The target is the ferredoxin subunit of a nitrite reductase or ring-hydroxylating dioxygenase from Gammaproteobacteria.

Target sequence: MSTTPTPGASALDKRKLLVCASADLTDRQHRIIPVLFKHEPQSAIVLRHGGQVFAYLNQCVHMVRRLDCMHDAVFDAEHEHLRCSMHGIVYDPTTGESLSVLCSGERLEPLRSMEIDGQVYLVDKRVTSPT

Starting minibinder: QLFLEGQEIELEEEGDEINVFLPNNKLVHLYKEKEGDLYRVEFYRNNEEASRVFKTKEQARRFLEKVAAAVLKNEDVAELFEQQ

In silico complex, binder last:
Amino acid sequence: MSTTPTPGASALDKRKLLVCASADLTDRQHRIIPVLFKHEPQSAIVLRHGGQVFAYLNQCVHMVRRLDCMHDAVFDAEHEHLRCSMHGIVYDPTTGESLSVLCSGERLEPLRSMEIDGQVYLVDKRVTSPT
Amino acid sequence: QLFLEGQEIELEEEGDEINVFLPNNKLVHLYKEKEGDLYRVEFYRNNEEASRVFKTKEQARRFLEKVAAAVLKNEDVAELFEQQ
């Protein structure tokens, strides 16, 4: 009986938290997934921009609230920037930096992500599955 | 352990596996292949990968360190993997 070798319970595998297939995260689109961040219930924003994956803790720097607290969308209408629905703070999707004058110099908390074998993962040691 | 301002570098070693998490979603992954007595070093960047095999863990580890250092210097590592 032949089986395809899989890196099973490797250290890398234990750290991976699957977000979606790479094909399911298209450019200028995002996913919000539930996570434990430092053991507390939170969510993560995972997006693709310019072909690359970026991930952030879904917590606005202006107020400790998730960016999508007032609306279901995190990207603005043109899908050019992330925006907090509560007070409209705008963030660069590739750096997480605030582009709003009032929060200049602040940024969303970035989370480590990877694309491996056609799958998008979070691989941040602070992030675990909520279950 | 290598430290860069504003960036976190992580090294994780468990048995015959070593992972180095680098800035900008790059990863160097060393592991022992399940078949044969070879050790593989893989480098991941933006859903692309390159790999190279070695007869010993120590040879693989030295290569892993070379790749990681090159990445941190913003050097292109593709030539390091041409010797498969």

Every structure and every effect on binding described here comes from computation, not from experiment.

What does E12D+N25T do to the binder? Its E12 rests against target A11, while its loop residue N25 hydrogen-bonds to target S113 and the V53 backbone. Predicted affinity decreases, and the candidate has no reliable docked position. Both new side chains reach less far, which may matter, but their effects cannot be separated.

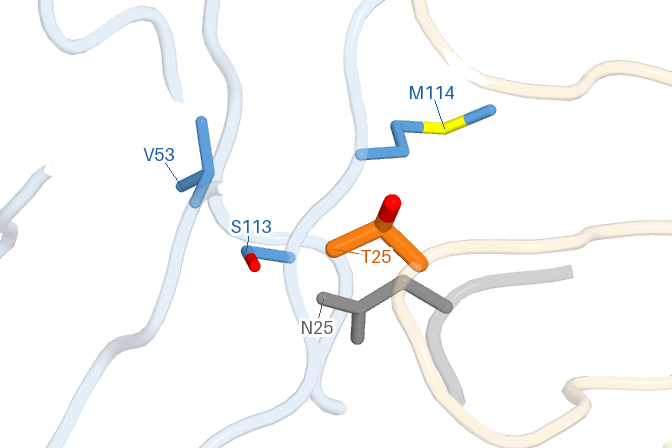
N25T beside target V53, S113 and M114, with the old side chain gray, the new one orange and target residues blue. The close-ups each come from a single predicted structure, whose polar contacts are dashed; the discussion ignores those that don't recur across predictions.

How about E17A+E35N? E17, on the binder's second strand, lies against target S10 and A11 and hydrogen-bonds to the backbone of A11 and L12; binder E35 has no lasting contact. The modelled interaction gets much weaker, with no dependable placement. Alanine cannot accept hydrogen bonds through its side chain, so E17A is the likelier cause.

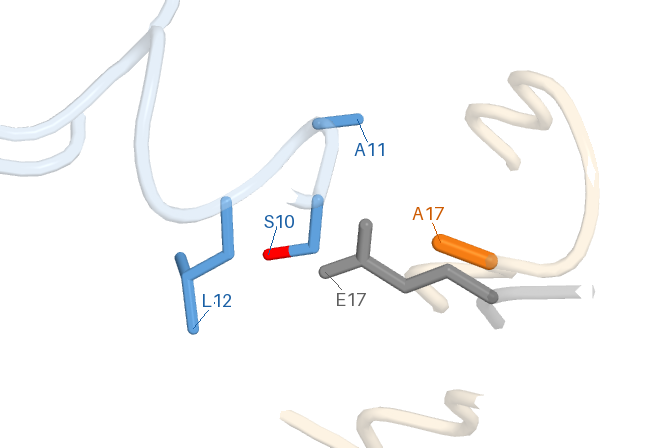
E17A with target S10, A11 and L12.

Can E13I+Y31H make a difference, when neither binder strand residue steadily touches the target? Predicted affinity increases, and this candidate becomes the parent sequence. The new residues also stay off the target, although binder Y44 now packs against target M114. Isoleucine suits a strand and might steady the sheet, but the contacts leave the gain largely unexplained.

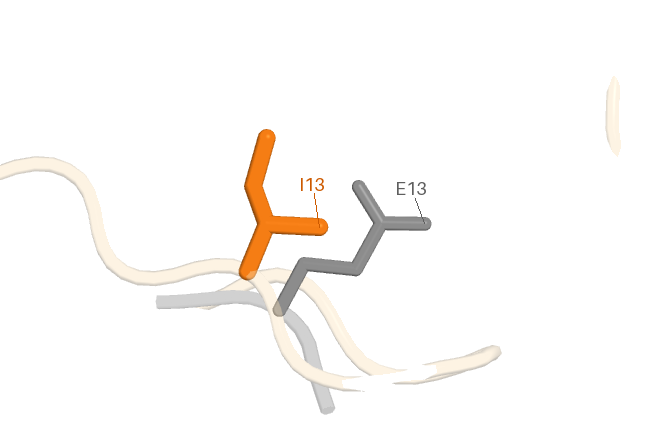
E13I, with no target residue near enough to draw.

What follows from Q7N+L27A+Y44F? Binder Q7 touches target P110 and hydrogen-bonds to R112. Binder L27 covers target L12 and M114, and binder Y44 meets M114 and I116. The combination is expected to reduce affinity sharply, and its binding geometry is uncertain. Trimming leucine to alanine could leave that hydrophobic patch poorly covered, though the other mutations may contribute.

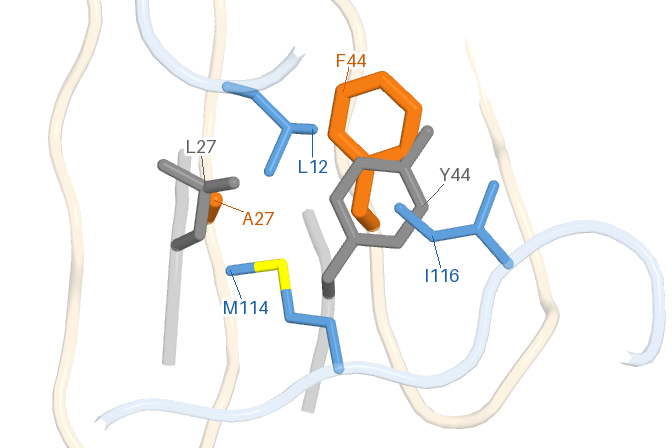
Y44F and L27A with target L12, M114 and I116.

What happens with E10D+E58Q? E10, on the binder's first strand, forms salt bridges with target R15 and R112 and leans on K125, whereas E58, in a binder helix, makes no steady contact. Predicted affinity drops steeply, and the model cannot place the binder with confidence. Aspartate keeps the charge but is one carbon shorter, perhaps too short to serve both arginines.

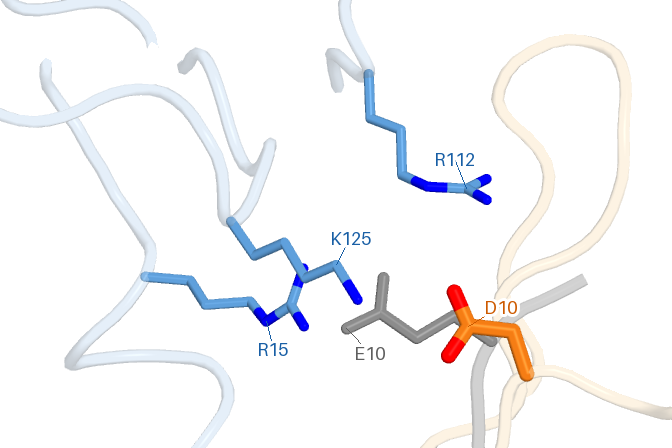
E10D, overlaid on the parent's pose, with target R15, R112 and K125.

Where does Q7D+I9Y+E10K lead? Binder Q7 contacts target P110 and R112, binder I9 just grazes R112, and binder E10 pairs with R15 and R112. The modelled interaction becomes far weaker, and no trustworthy complex emerges. A lysine facing the target's positive cluster would probably be repelled, although E10K is not tested alone.

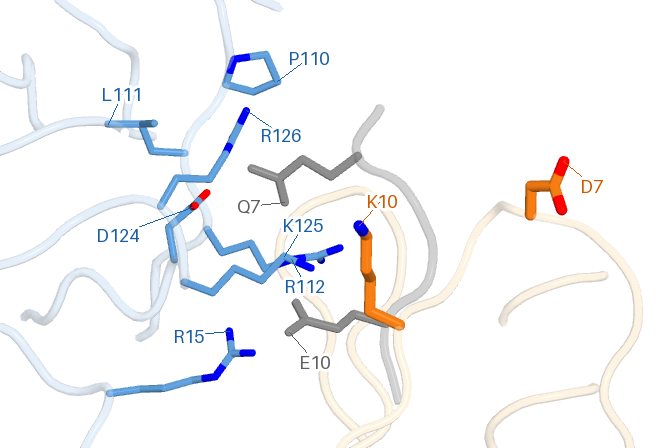
E10K and Q7D, overlaid on the parent's pose, near target R15, P110, R112 and K125.

What should we expect of N47Q+E49K+K66R? The binder's loop residue N47 sits against target E115, while its E49 and K66 have no regular partners. These mutations are expected to enhance affinity, and all three enter the parent sequence. Q47 still touches E115, R66 stays off the target, and K49 forms a salt bridge with target D117. In the starting design E49 lay near that same aspartate, so replacing repulsion with attraction is a plausible, though not isolated, explanation.

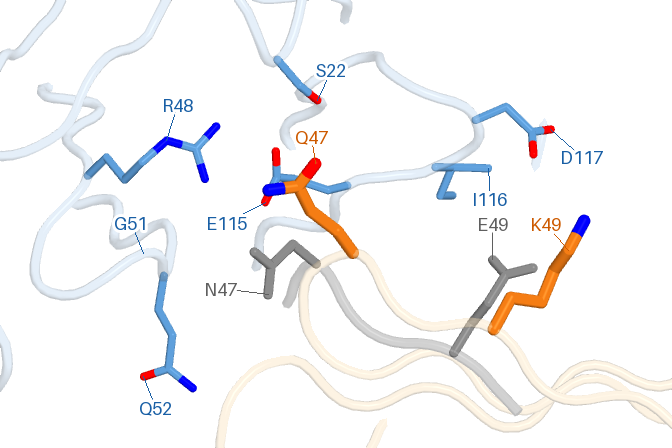
N47Q and E49K near target G51, E115 and D117.

How does E17G+L27M fare? Binder E17 holds the target backbone at A11 and L12, and binder L27 sits on target L12 and M114. Predicted affinity decreases greatly. M27 keeps the leucine's partners, but G17 makes no stable contact. Binder H29 also leaves target L12, and the K49 bridge to target D117 disappears. As with alanine, removing the carboxylate at position 17 probably releases an anchor.

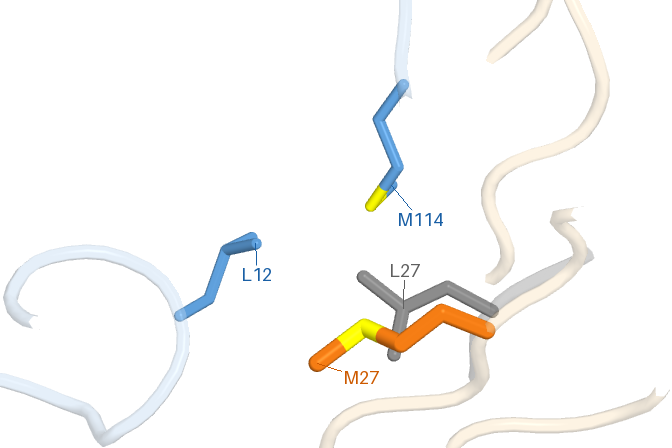
L27M with target L12 and M114.

What comes of E17D+N25Q, which keeps both functional groups? Binder E17 grips the target's S10–L12 stretch, and binder N25 now packs on target S113, hydrogen-bonding to its side chain and backbone. The modelled interaction gets much weaker. D17 only brushes S10 and A11, and Q25 trades S113 for a hydrogen bond to target Q52, which the backbone of binder N24 also engages. Length seems to matter, with one side chain apparently too short and the other too long.

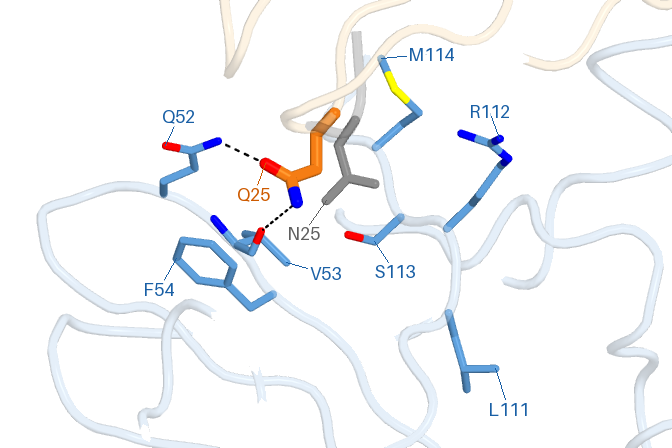
N25Q near target Q52, V53 and S113.

And E10D+E17D+K34P? Binder E10 bridges target R15 and R112, binder E17 bonds to the A11 and L12 backbone, and the binder's loop residue K34 has no steady partner. A large decrease in affinity is predicted. D10 pairs with target R15 and K125 but misses R112, while D17 merely rests on target S10, without the hydrogen bonds. Lost reach is again a reasonable explanation, though proline could also disturb its loop.

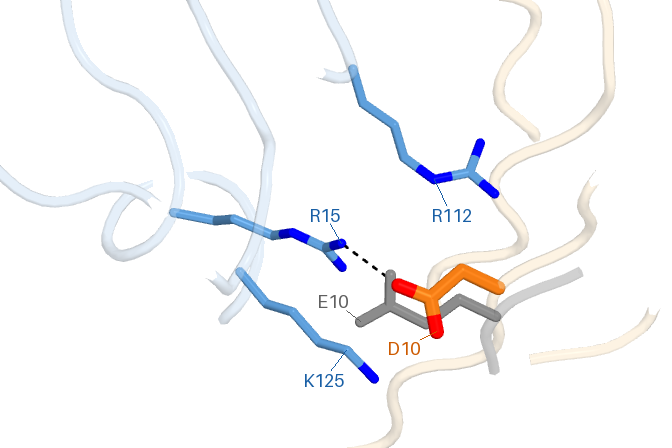
E10D with target R15, R112 and K125.

What is the effect of E14F+N25F+N46D? Binder E14 touches target A11 and pairs with K14, binder N25 bonds to target S113, and binder N46 contacts target Q52 and the G51 backbone. The candidate is expected to reduce affinity severely, and it docks in no convincing way. Phenylalanine can replace neither a salt bridge nor a hydrogen bond, and aspartate lacks asparagine's donor group, so any of these could be responsible.

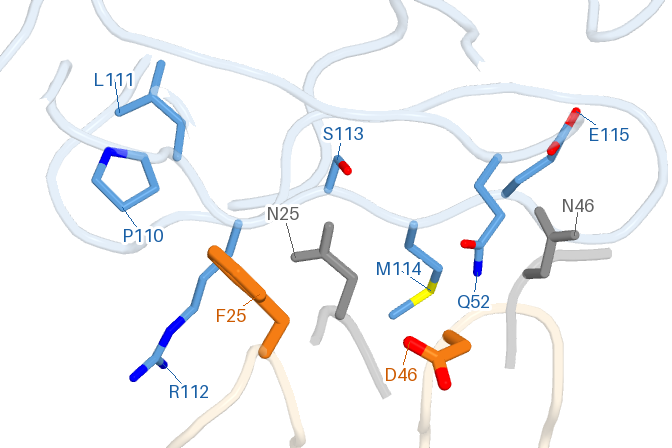
N25F and N46D near target Q52, S113 and E115.

How does the complex respond to E10D+F21W+N46G? Binder F21, on the second strand, nestles among target L12, R15, R112 and V123. Binder E10 pairs with both arginines, and binder N46 meets target G51 and Q52. Predicted affinity falls a long way, and the binder shifts position. W21 reaches target M114 but leaves L12 and R15, D10 bridges only to R112, and G46 scarcely touches target E115. Binder E14 also loses its bridge to target K14. Weakened polar anchors may let the binder slide, so the tryptophan cannot be judged separately.

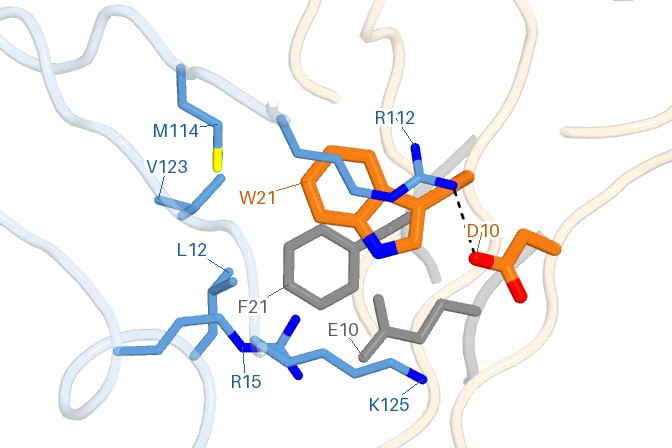
F21W and E10D with target L12, R15, R112, M114, V123 and K125.

What about F21W+Y44F? Binder F21 occupies the site formed by target L12, R15, R112 and V123, and binder Y44 lies over target M114 and I116. The modelled interaction gets stronger, making this the parent sequence. W21 keeps the phenylalanine's partners and adds M114, while F44 adds L12. Binder Q47 gains a hydrogen bond to the target's G51 backbone, although the K49 salt bridge is lost. Together the rings probably cover the hydrophobic patch more fully. Each appeared earlier in a candidate predicted to bind far more weakly, which suggests that the accompanying mutations did the damage there.

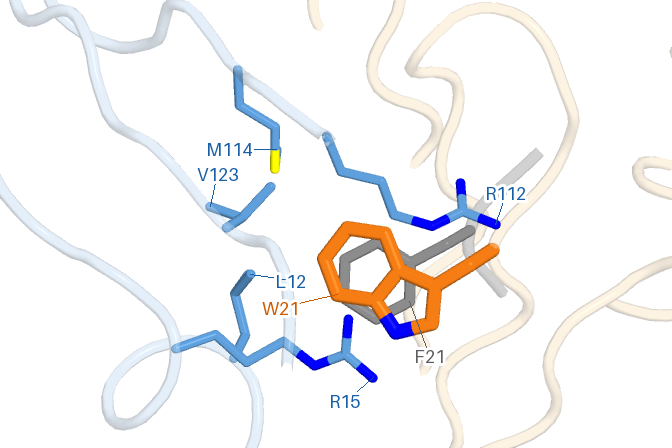
F21W with target L12, R15, R112, M114 and V123.

Does H29Q+Q47N change things? Binder H29 packs against target L12, and binder Q47 touches target E115 while bonding to the G51 backbone. Predicted affinity decreases. Q29 hardly reaches L12, N47 keeps E115 but loses G51, and binder E10 loses a salt bridge to target K125. The flat histidine ring may cover leucine better, and the longer amide may be needed to reach G51.

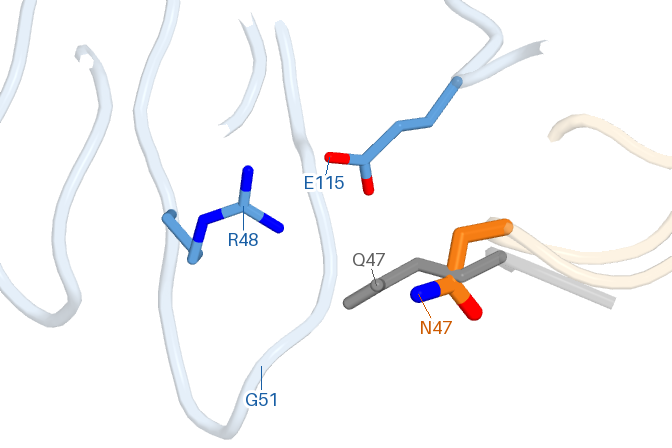
Q47N with target R48, G51 and E115.

What do we get from E12Q+E17K+K49L? Binder E12 touches target A11 and now pairs with R15, binder E17 bonds to the A11 and L12 backbone, and binder K49 has no persistent contact. The mutations are expected to reduce affinity greatly, and the binder's placement becomes unreliable. Glutamine gives up the charge that suits R15, and lysine cannot accept hydrogen bonds from backbone amides, so both are plausible causes.

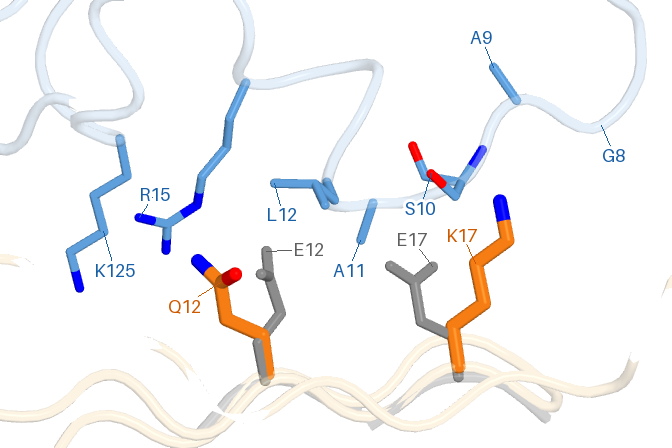
E17K and E12Q, overlaid on the parent's pose, near target S10, A11, L12 and R15.

How does N25Q+F44L+Q47G play out? Binder N25 bonds to target S113, binder F44 spans target L12, M114 and I116, and binder Q47 contacts target G51 and E115. The modelled interaction weakens greatly. Q25 again abandons S113, this time for the target's V53 backbone. L44 touches only I116, and G47 makes a backbone-to-backbone hydrogen bond with E115. Binder L27 loses target M114, and binder N46 loses its hydrogen bond to target Q52. The new bonds apparently cannot repay the lost packing and anchoring.

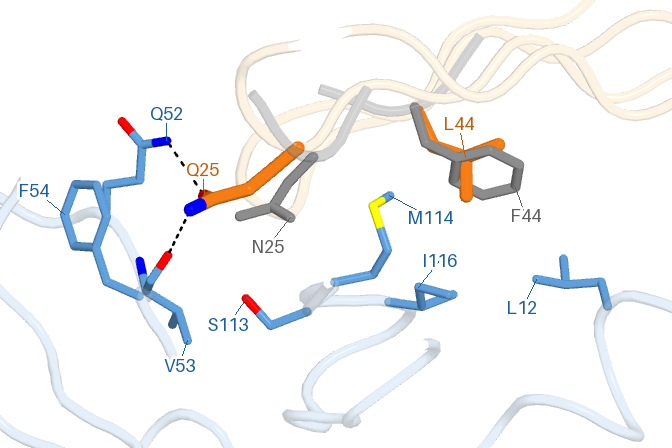
N25Q and F44L near target L12, V53, S113, M114 and I116.

The best design is therefore the F21W+Y44F candidate, which also carries E13I+Y31H and N47Q+E49K+K66R. Its interface is modelled with confidence, and its predicted affinity is far higher than that of the starting design.

Final sequence: QLFLEGQEIELEIEGDEINVWLPNNKLVHLHKEKEGDLYRVEFFRNQEKASRVFKTKEQARRFLERVAAAVLKNEDVAELFEQQ

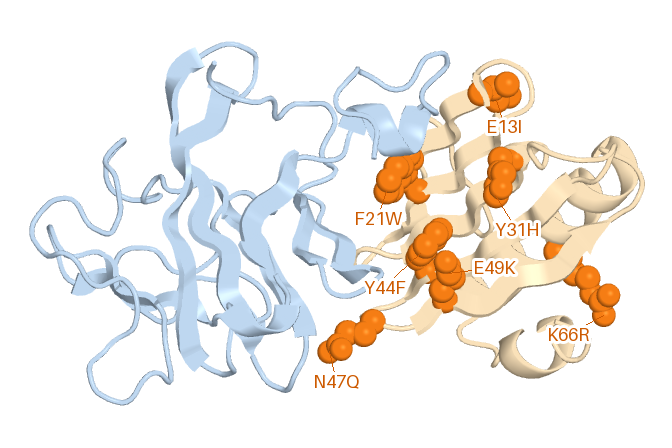
The final complex, with the target pale blue, the binder pale orange and side chains that differ from the start as orange spheres.

What, then, does this target want? Bearing in mind that mutations were always tested in groups, the predictions favor broad nonpolar cover over target L12, M114, I116 and V123, supplied by binder W21, L27 and F44, with H29 alongside. They favor glutamates at binder positions 10, 12 and 14, facing target K14, R15, R112 and K125, and another at 17, reaching the target backbone at A11 and L12. In the binder's loops they favor amides of the appropriate length: N25 for target S113, N46 for Q52, and Q47 for G51 and E115.

They disfavor shortening, neutralizing or reversing those glutamates, replacing N25, and shrinking the hydrophobic side chains at 27 and 44. An acid at binder position 49, near target D117, may also be best avoided, though the best design does without a salt bridge there.